Single replacements in a minibinder against a fungal CxC2-like protein

The target was a CxC2-like cysteine cluster KDZ transposase-associated domain-containing protein from Agaricomycetes, or possibly one domain of it. Its site combined helices rich in aromatic and other nonpolar residues with strands and loops offering polar side chains and backbone groups.

Target sequence: MRHVNEYLAELLCLEGRGKHRDGTCPRCKIPASAAYRCDDCSDCALYCADCIKALHSSQPLHRVQMWNARGFFERVTLKSLGLRIQLGHESGDRCFNPKRAFADDFVVIDITGIHEVAVDFCNCHTALAHATQLLRARWYPATYTDPKTAATFRLMEHFHVLSTQSKVSGWEFYVSLVRRTENTGTTRVKVRDISNP

Starting binder, 82 residues: SPKEEKLEEFKELFEKKLNDPDFTDMDEFILMLIFLDVYQDLKSKDEAKDFKDYIKELNKDGDPDDEVFLHMLKMLDDYINN

Here is the predicted structure of the unmutated complex.
Amino acid sequence: MRHVNEYLAELLCLEGRGKHRDGTCPRCKIPASAAYRCDDCSDCALYCADCIKALHSSQPLHRVQMWNARGFFERVTLKSLGLRIQLGHESGDRCFNPKRAFADDFVVIDITGIHEVAVDFCNCHTALAHATQLLRARWYPATYTDPKTAATFRLMEHFHVLSTQSKVSGWEFYVSLVRRTENTGTTRVKVRDISNP
Amino acid sequence: SPKEEKLEEFKELFEKKLNDPDFTDMDEFILMLIFLDVYQDLKSKDEAKDFKDYIKELNKDGDPDDEVFLHMLKMLDDYINN
């Protein structure tokens, strides 16, 4: 392993990235504004709240951290930064009769964890059923009637492949997602941890 | 009502779990998702107790030590006791 020390140094630099402390957002160029980074993008740069939100307009399940005044990263949600996902319309189209999913308390389960997502259904008179709007976003609703939880198609496919290869149960897989969510330190998951007796 | 319809969706898949030899790991995961959707809609400890009783009735002729059944009961007990 002739490059292990170099690899370790680069991995440690990702934790604290000193040059981002000057606070200039690389997208909008406003000084003293950059505090947010994404764990799921290949880009490790810090952005201001408005720019990190704009860059994630079609990536609501990415996990974001904020550099706080105490000098460490803490988890924040894209929902808390004001990101909302409008279903039932093409990208860029506005909905004239949006309806918040489950009183703005909708949950999406993904391989990155369990996410509270600000979702709006289309309730225009020509709108498809809410479950169908979710399916078209590649989110599998738990129930057809009044859906409040969905799993991404990517998660469902991943679980299917894993269960055929390793005999992992659905509950063991779900527990792993709870652990991932808690380890990343976002908001408390509304579904309680079932792994402890 | 939407609540009653969701419980019927849950019941249909739970009964598949008990009675259908073609019940798969994917069906189990979907059953869990329906459970979580109903669980997230709970408004009170009394509703959680009612849901717990509903699940116990559904499993009355099933395996009382079934892992999925026991996990659902544990989650509802945690809700009721907090």

The binder laid helix 2 across the site, with further contacts from helices 1 and 4. All structures and binding effects here were computed, and none was measured.

The first design made Q40R in helix 2, where Gln40 only grazed the target around Phe102, Val107 and Thr149. The predicted effect was strongly favorable for binding. Arg40 lay against target Phe102 and Val107 and hydrogen-bonded to Thr149 and the backbones of Asp105 and Lys148. Its longer reach and multiple donors probably engaged groups that glutamine could not. Q40R was carried forward as the running best.

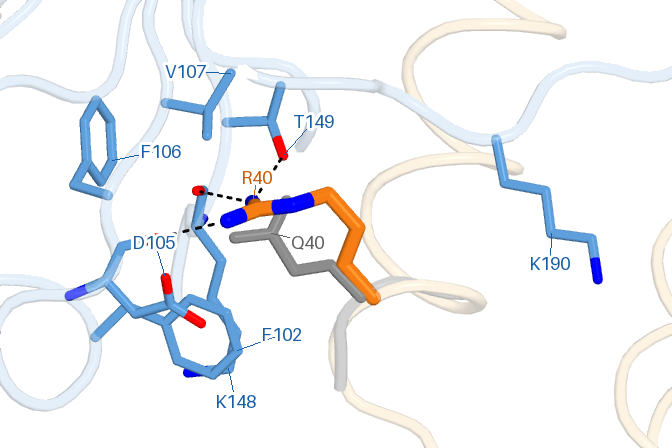
Q40R, with the old side chain gray, the new one orange and target residues blue, including Phe102, Asp105, Val107, Lys148 and Thr149. Dashes in these pictures mark polar contacts in a single prediction; the text counts only contacts that most of the models share.

V68Q replaced a helix 4 valine that had no lasting target contact. The variant was expected to bind less tightly than the running best. Gln68 reached target Trp171, but binder His71 lost its hydrogen bond to that residue, possibly a poor trade.

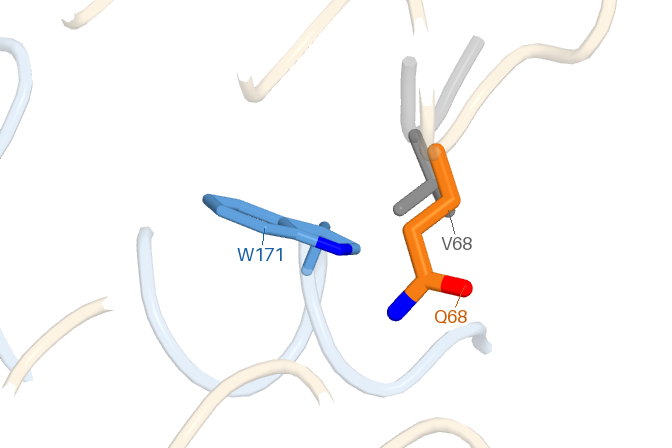
V68Q beside target Trp171.

M26L changed a helix 2 methionine resting against target Met156, Phe159 and His160. It was modelled as roughly affinity-neutral and was not kept. Leu26 only brushed the same residues, suggesting that a close fit here was not essential.

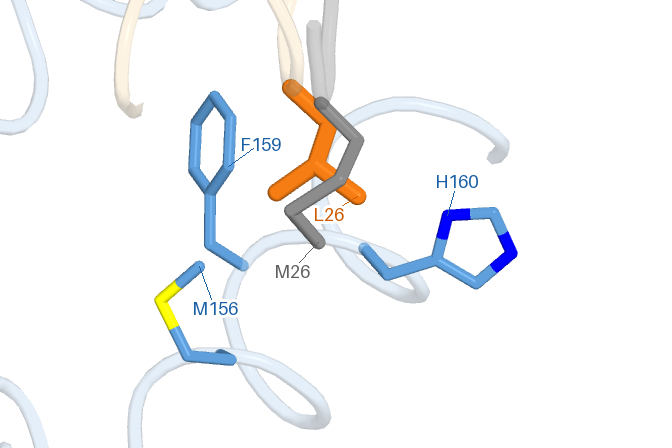
M26L with target Met156, Phe159 and His160.

R40M exchanged the binder arginine that bonded to target Thr149 and the nearby backbone. Here, predicted binding got far worse. Met40 touched target Val107 and Thr149 but made none of those hydrogen bonds. Taken with glutamine, this suggested that the position needed both length and hydrogen-bond donors.

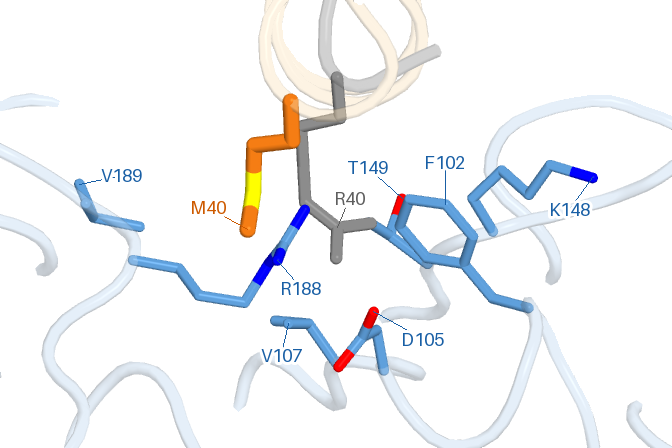
R40M with target Phe102, Asp105, Val107, Lys148 and Thr149.

F29L altered the helix 2 phenylalanine nestled among target Leu155, Met156, Phe159, Gly170 and Phe173. Swapped into the running best, it severely impaired computed binding. Leu29 kept most of those neighbors but no longer reached Leu155. The larger ring probably filled this nonpolar pocket more completely.

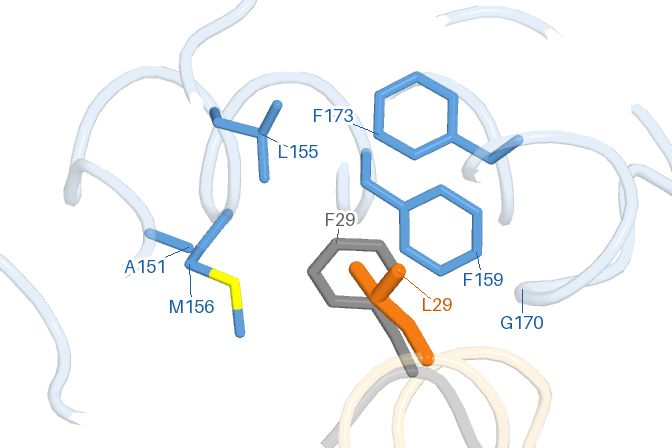
F29L among target Leu155, Met156, Phe159, Gly170 and Phe173.

D37T replaced a helix 2 aspartate that touched target Ala142 and hydrogen-bonded to Thr143, Thr149 and the backbones of Lys148 and Thr149. The swap was predicted to leave a much weaker binder. The complex could not be modelled reliably, so the new contacts were unknown. Neutral, branched threonine presumably could not stand in for a carboxylate accepting several hydrogen bonds.

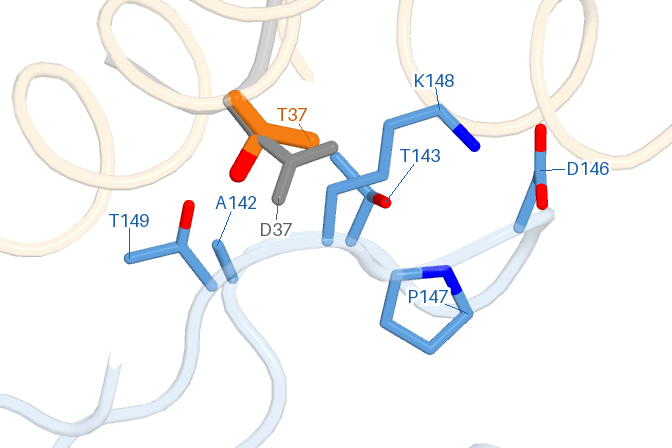
D37T laid onto the earlier design's pose, with target Ala142, Thr143, Lys148 and Thr149.

L33Y changed the helix 2 leucine seated against target Tyr140, Ala142, Ala151 and Met156. The computed effect was strongly unfavorable for binding. No dependable placement of the binder emerged. Tyrosine may have been too bulky or too polar for the space that leucine occupied.

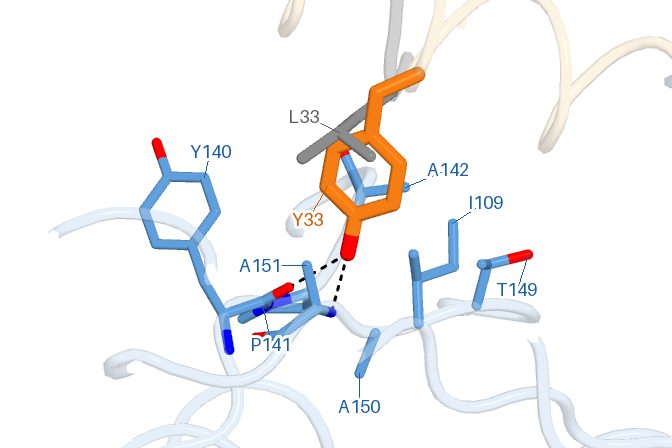
L33Y with target Tyr140, Ala142 and Ala151.

N82A replaced the binder's last residue, a loop asparagine without persistent target contact. The variant was expected to bind less tightly than the running best. Ala82 was equally unengaged, and binder Arg40 gained a salt bridge to target Asp105, so the contacts did not explain the decline.

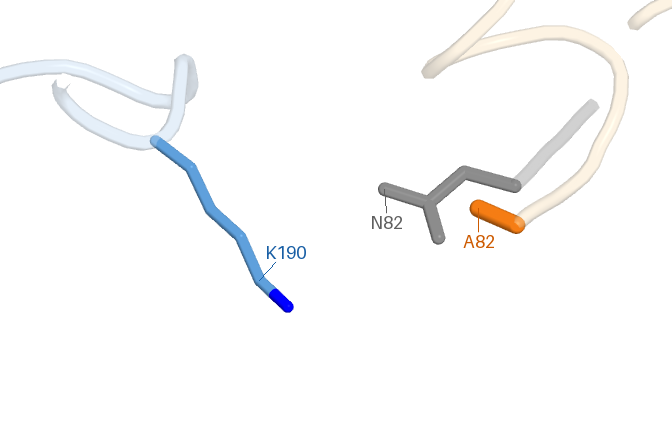
N82A with target Lys190.

D37L returned to the binder aspartate bonded to target Thr143, Lys148 and Thr149. It was modelled as a sharply affinity-reducing change. The binder adopted a different pose, with Leu37 against target Ile109 and Ile114. As with threonine, losing the carboxylate's hydrogen bonds was the likely cause.

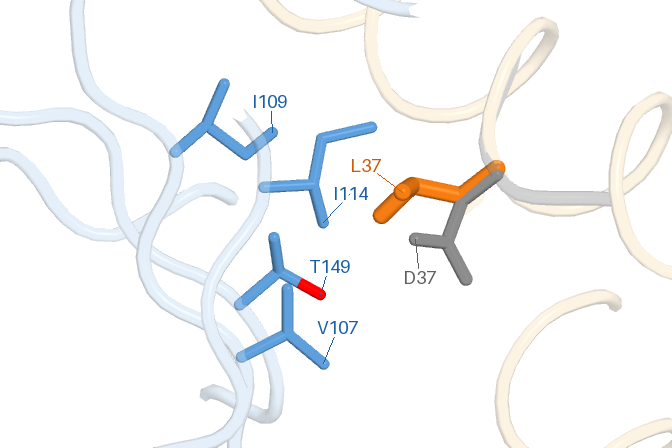
D37L with the old binder laid onto the new pose, showing target Val107, Ile109, Ile114 and Thr149.

D78F changed a helix 4 aspartate that did not consistently touch the target. With this replacement, predicted binding got worse. Phe78 found no steady partner either, while binder Leu33, Asp37 and His71 each lost an interaction with the target. Any link to position 78 was presumably indirect.

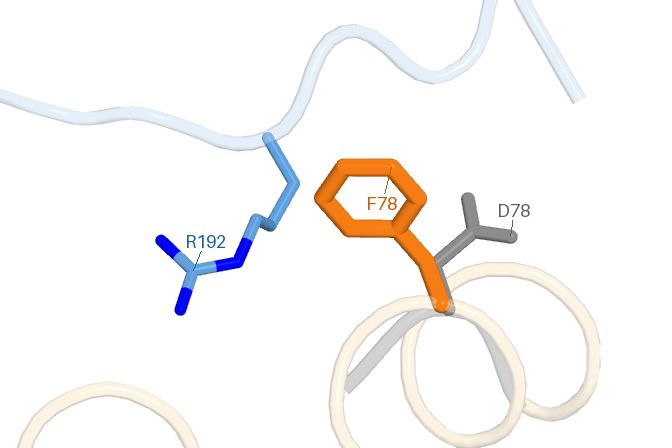
D78F with target Arg192.

D41L replaced a helix 2 aspartate lying against target Lys148 and near the like-charged Asp146. Placed in the running best, it greatly impaired modelled binding. Leu41 still touched Lys148, but binder Leu33 parted from target Tyr140 and Met156. Attraction to the lysine may have mattered more than repulsion from the aspartate.

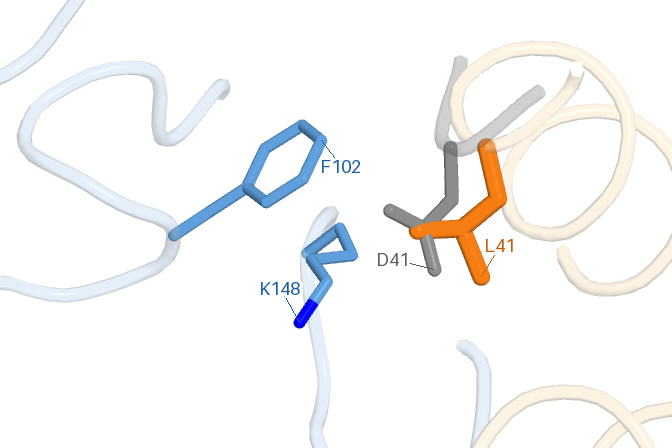
D41L with target Phe102 and Lys148.

K74L altered a helix 4 lysine that leaned on target Ile194. The swap was predicted to leave a weaker binder. Leu74 met the same isoleucine, and the unchanged contacts offered no explanation.

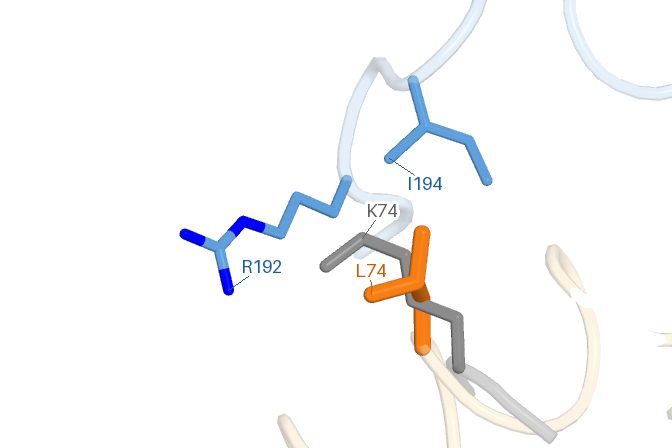
K74L with target Arg192 and Ile194.

D78A revisited the helix 4 aspartate that lacked a regular target partner. The predicted effect was strongly unfavorable for binding. Ala78 also made no lasting contact, but the binder shifted, separating its Ile30 and Leu33 from target Tyr140 and its Leu33 from target Ala151. Both replacements at this position hinted that aspartate helped indirectly, perhaps through its charge.

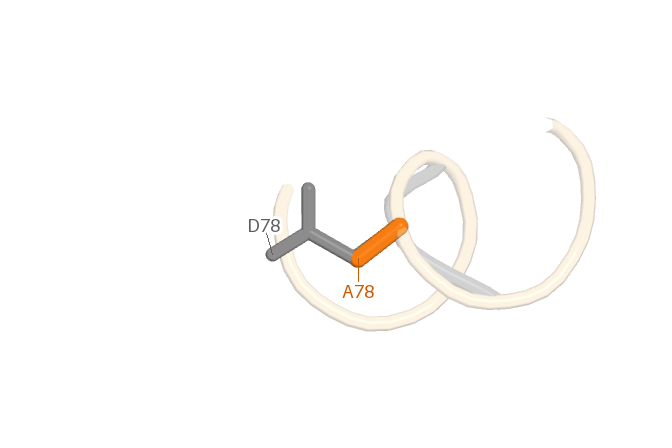
D78A with the old binder laid onto the new pose and no target residue near enough to draw.

H71F replaced a helix 4 histidine that touched and hydrogen-bonded to target Trp171. The variant was expected to bind about as well as the running best and was not kept. Phe71 gave up the hydrogen bond but contacted target Trp171, Tyr174 and Ile194. Broader nonpolar contact plausibly offset the loss.

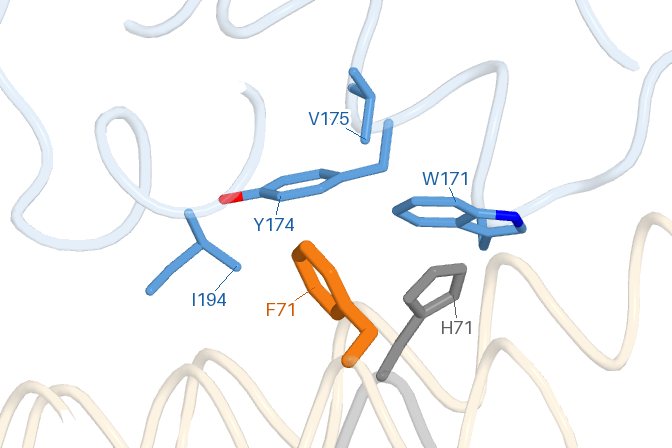
H71F with target Trp171, Tyr174 and Ile194.

D25P changed an aspartate early in helix 2 that rested on target Phe159 and Ser163. It was modelled as an affinity-enhancing change. Pro25 kept the same partners. Its nonpolar ring probably suited the phenylalanine better than a charge did, and may have stiffened the start of the helix. D25P joined Q40R in the running best.

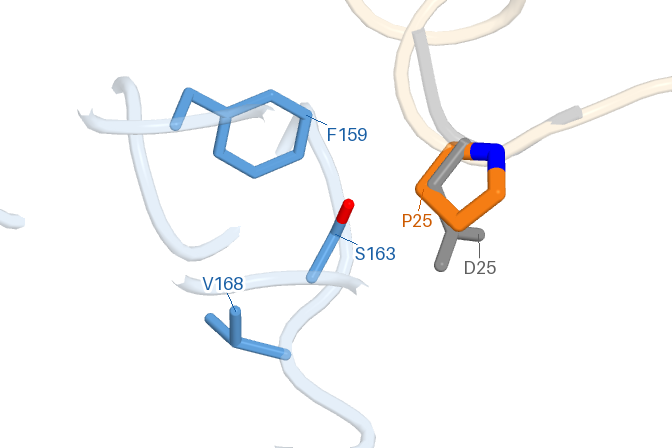
D25P with target Phe159, Ser163 and Val168.

E5H replaced a helix 1 glutamate that touched and hydrogen-bonded to target Thr145. Predicted binding stayed about where it was, and the replacement was not kept. His5 retained the contact without the hydrogen bond, suggesting that this bond contributed little.

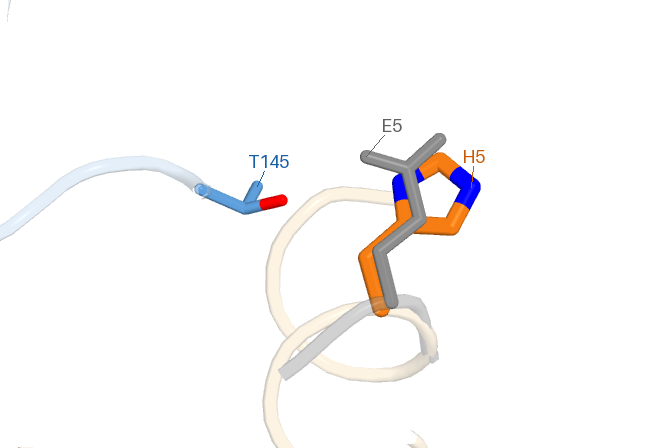
E5H beside target Thr145.

The best design overall carried Q40R and D25P. It was predicted to bind far better than the starting binder, and its interface was modelled with confidence.

Final sequence: SPKEEKLEEFKELFEKKLNDPDFTPMDEFILMLIFLDVYRDLKSKDEAKDFKDYIKELNKDGDPDDEVFLHMLKMLDDYINN

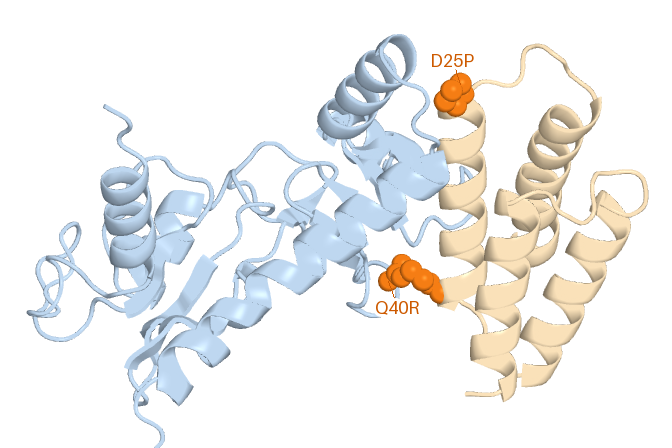
The whole final complex, with the target pale blue, the binder pale orange and the side chains from Q40R and D25P as orange spheres.

The predictions favored a binder whose helix 2 offered a nonpolar stretch followed by a polar one. In the nonpolar stretch, they preferred proline at 25 against target Phe159, a full aromatic ring at 29 reaching target Leu155, and a moderately sized aliphatic residue at 33 beside target Ala142 and Ala151. In the polar stretch, they preferred aspartate at 37 and arginine at 40, both hydrogen-bonding to target Thr149 and nearby backbone, with aspartate at 41 beside target Lys148. Binder positions 5, 26 and 71 each tolerated the one alternative tried.

The predictions argued against shrinking binder Phe29, putting tyrosine at 33, or trading the charged residues at 37, 40 and 41 for neutral ones. They also favored keeping binder Val68, Lys74, Asp78 and Asn82, since having little or no target contact did not make a position safe to replace.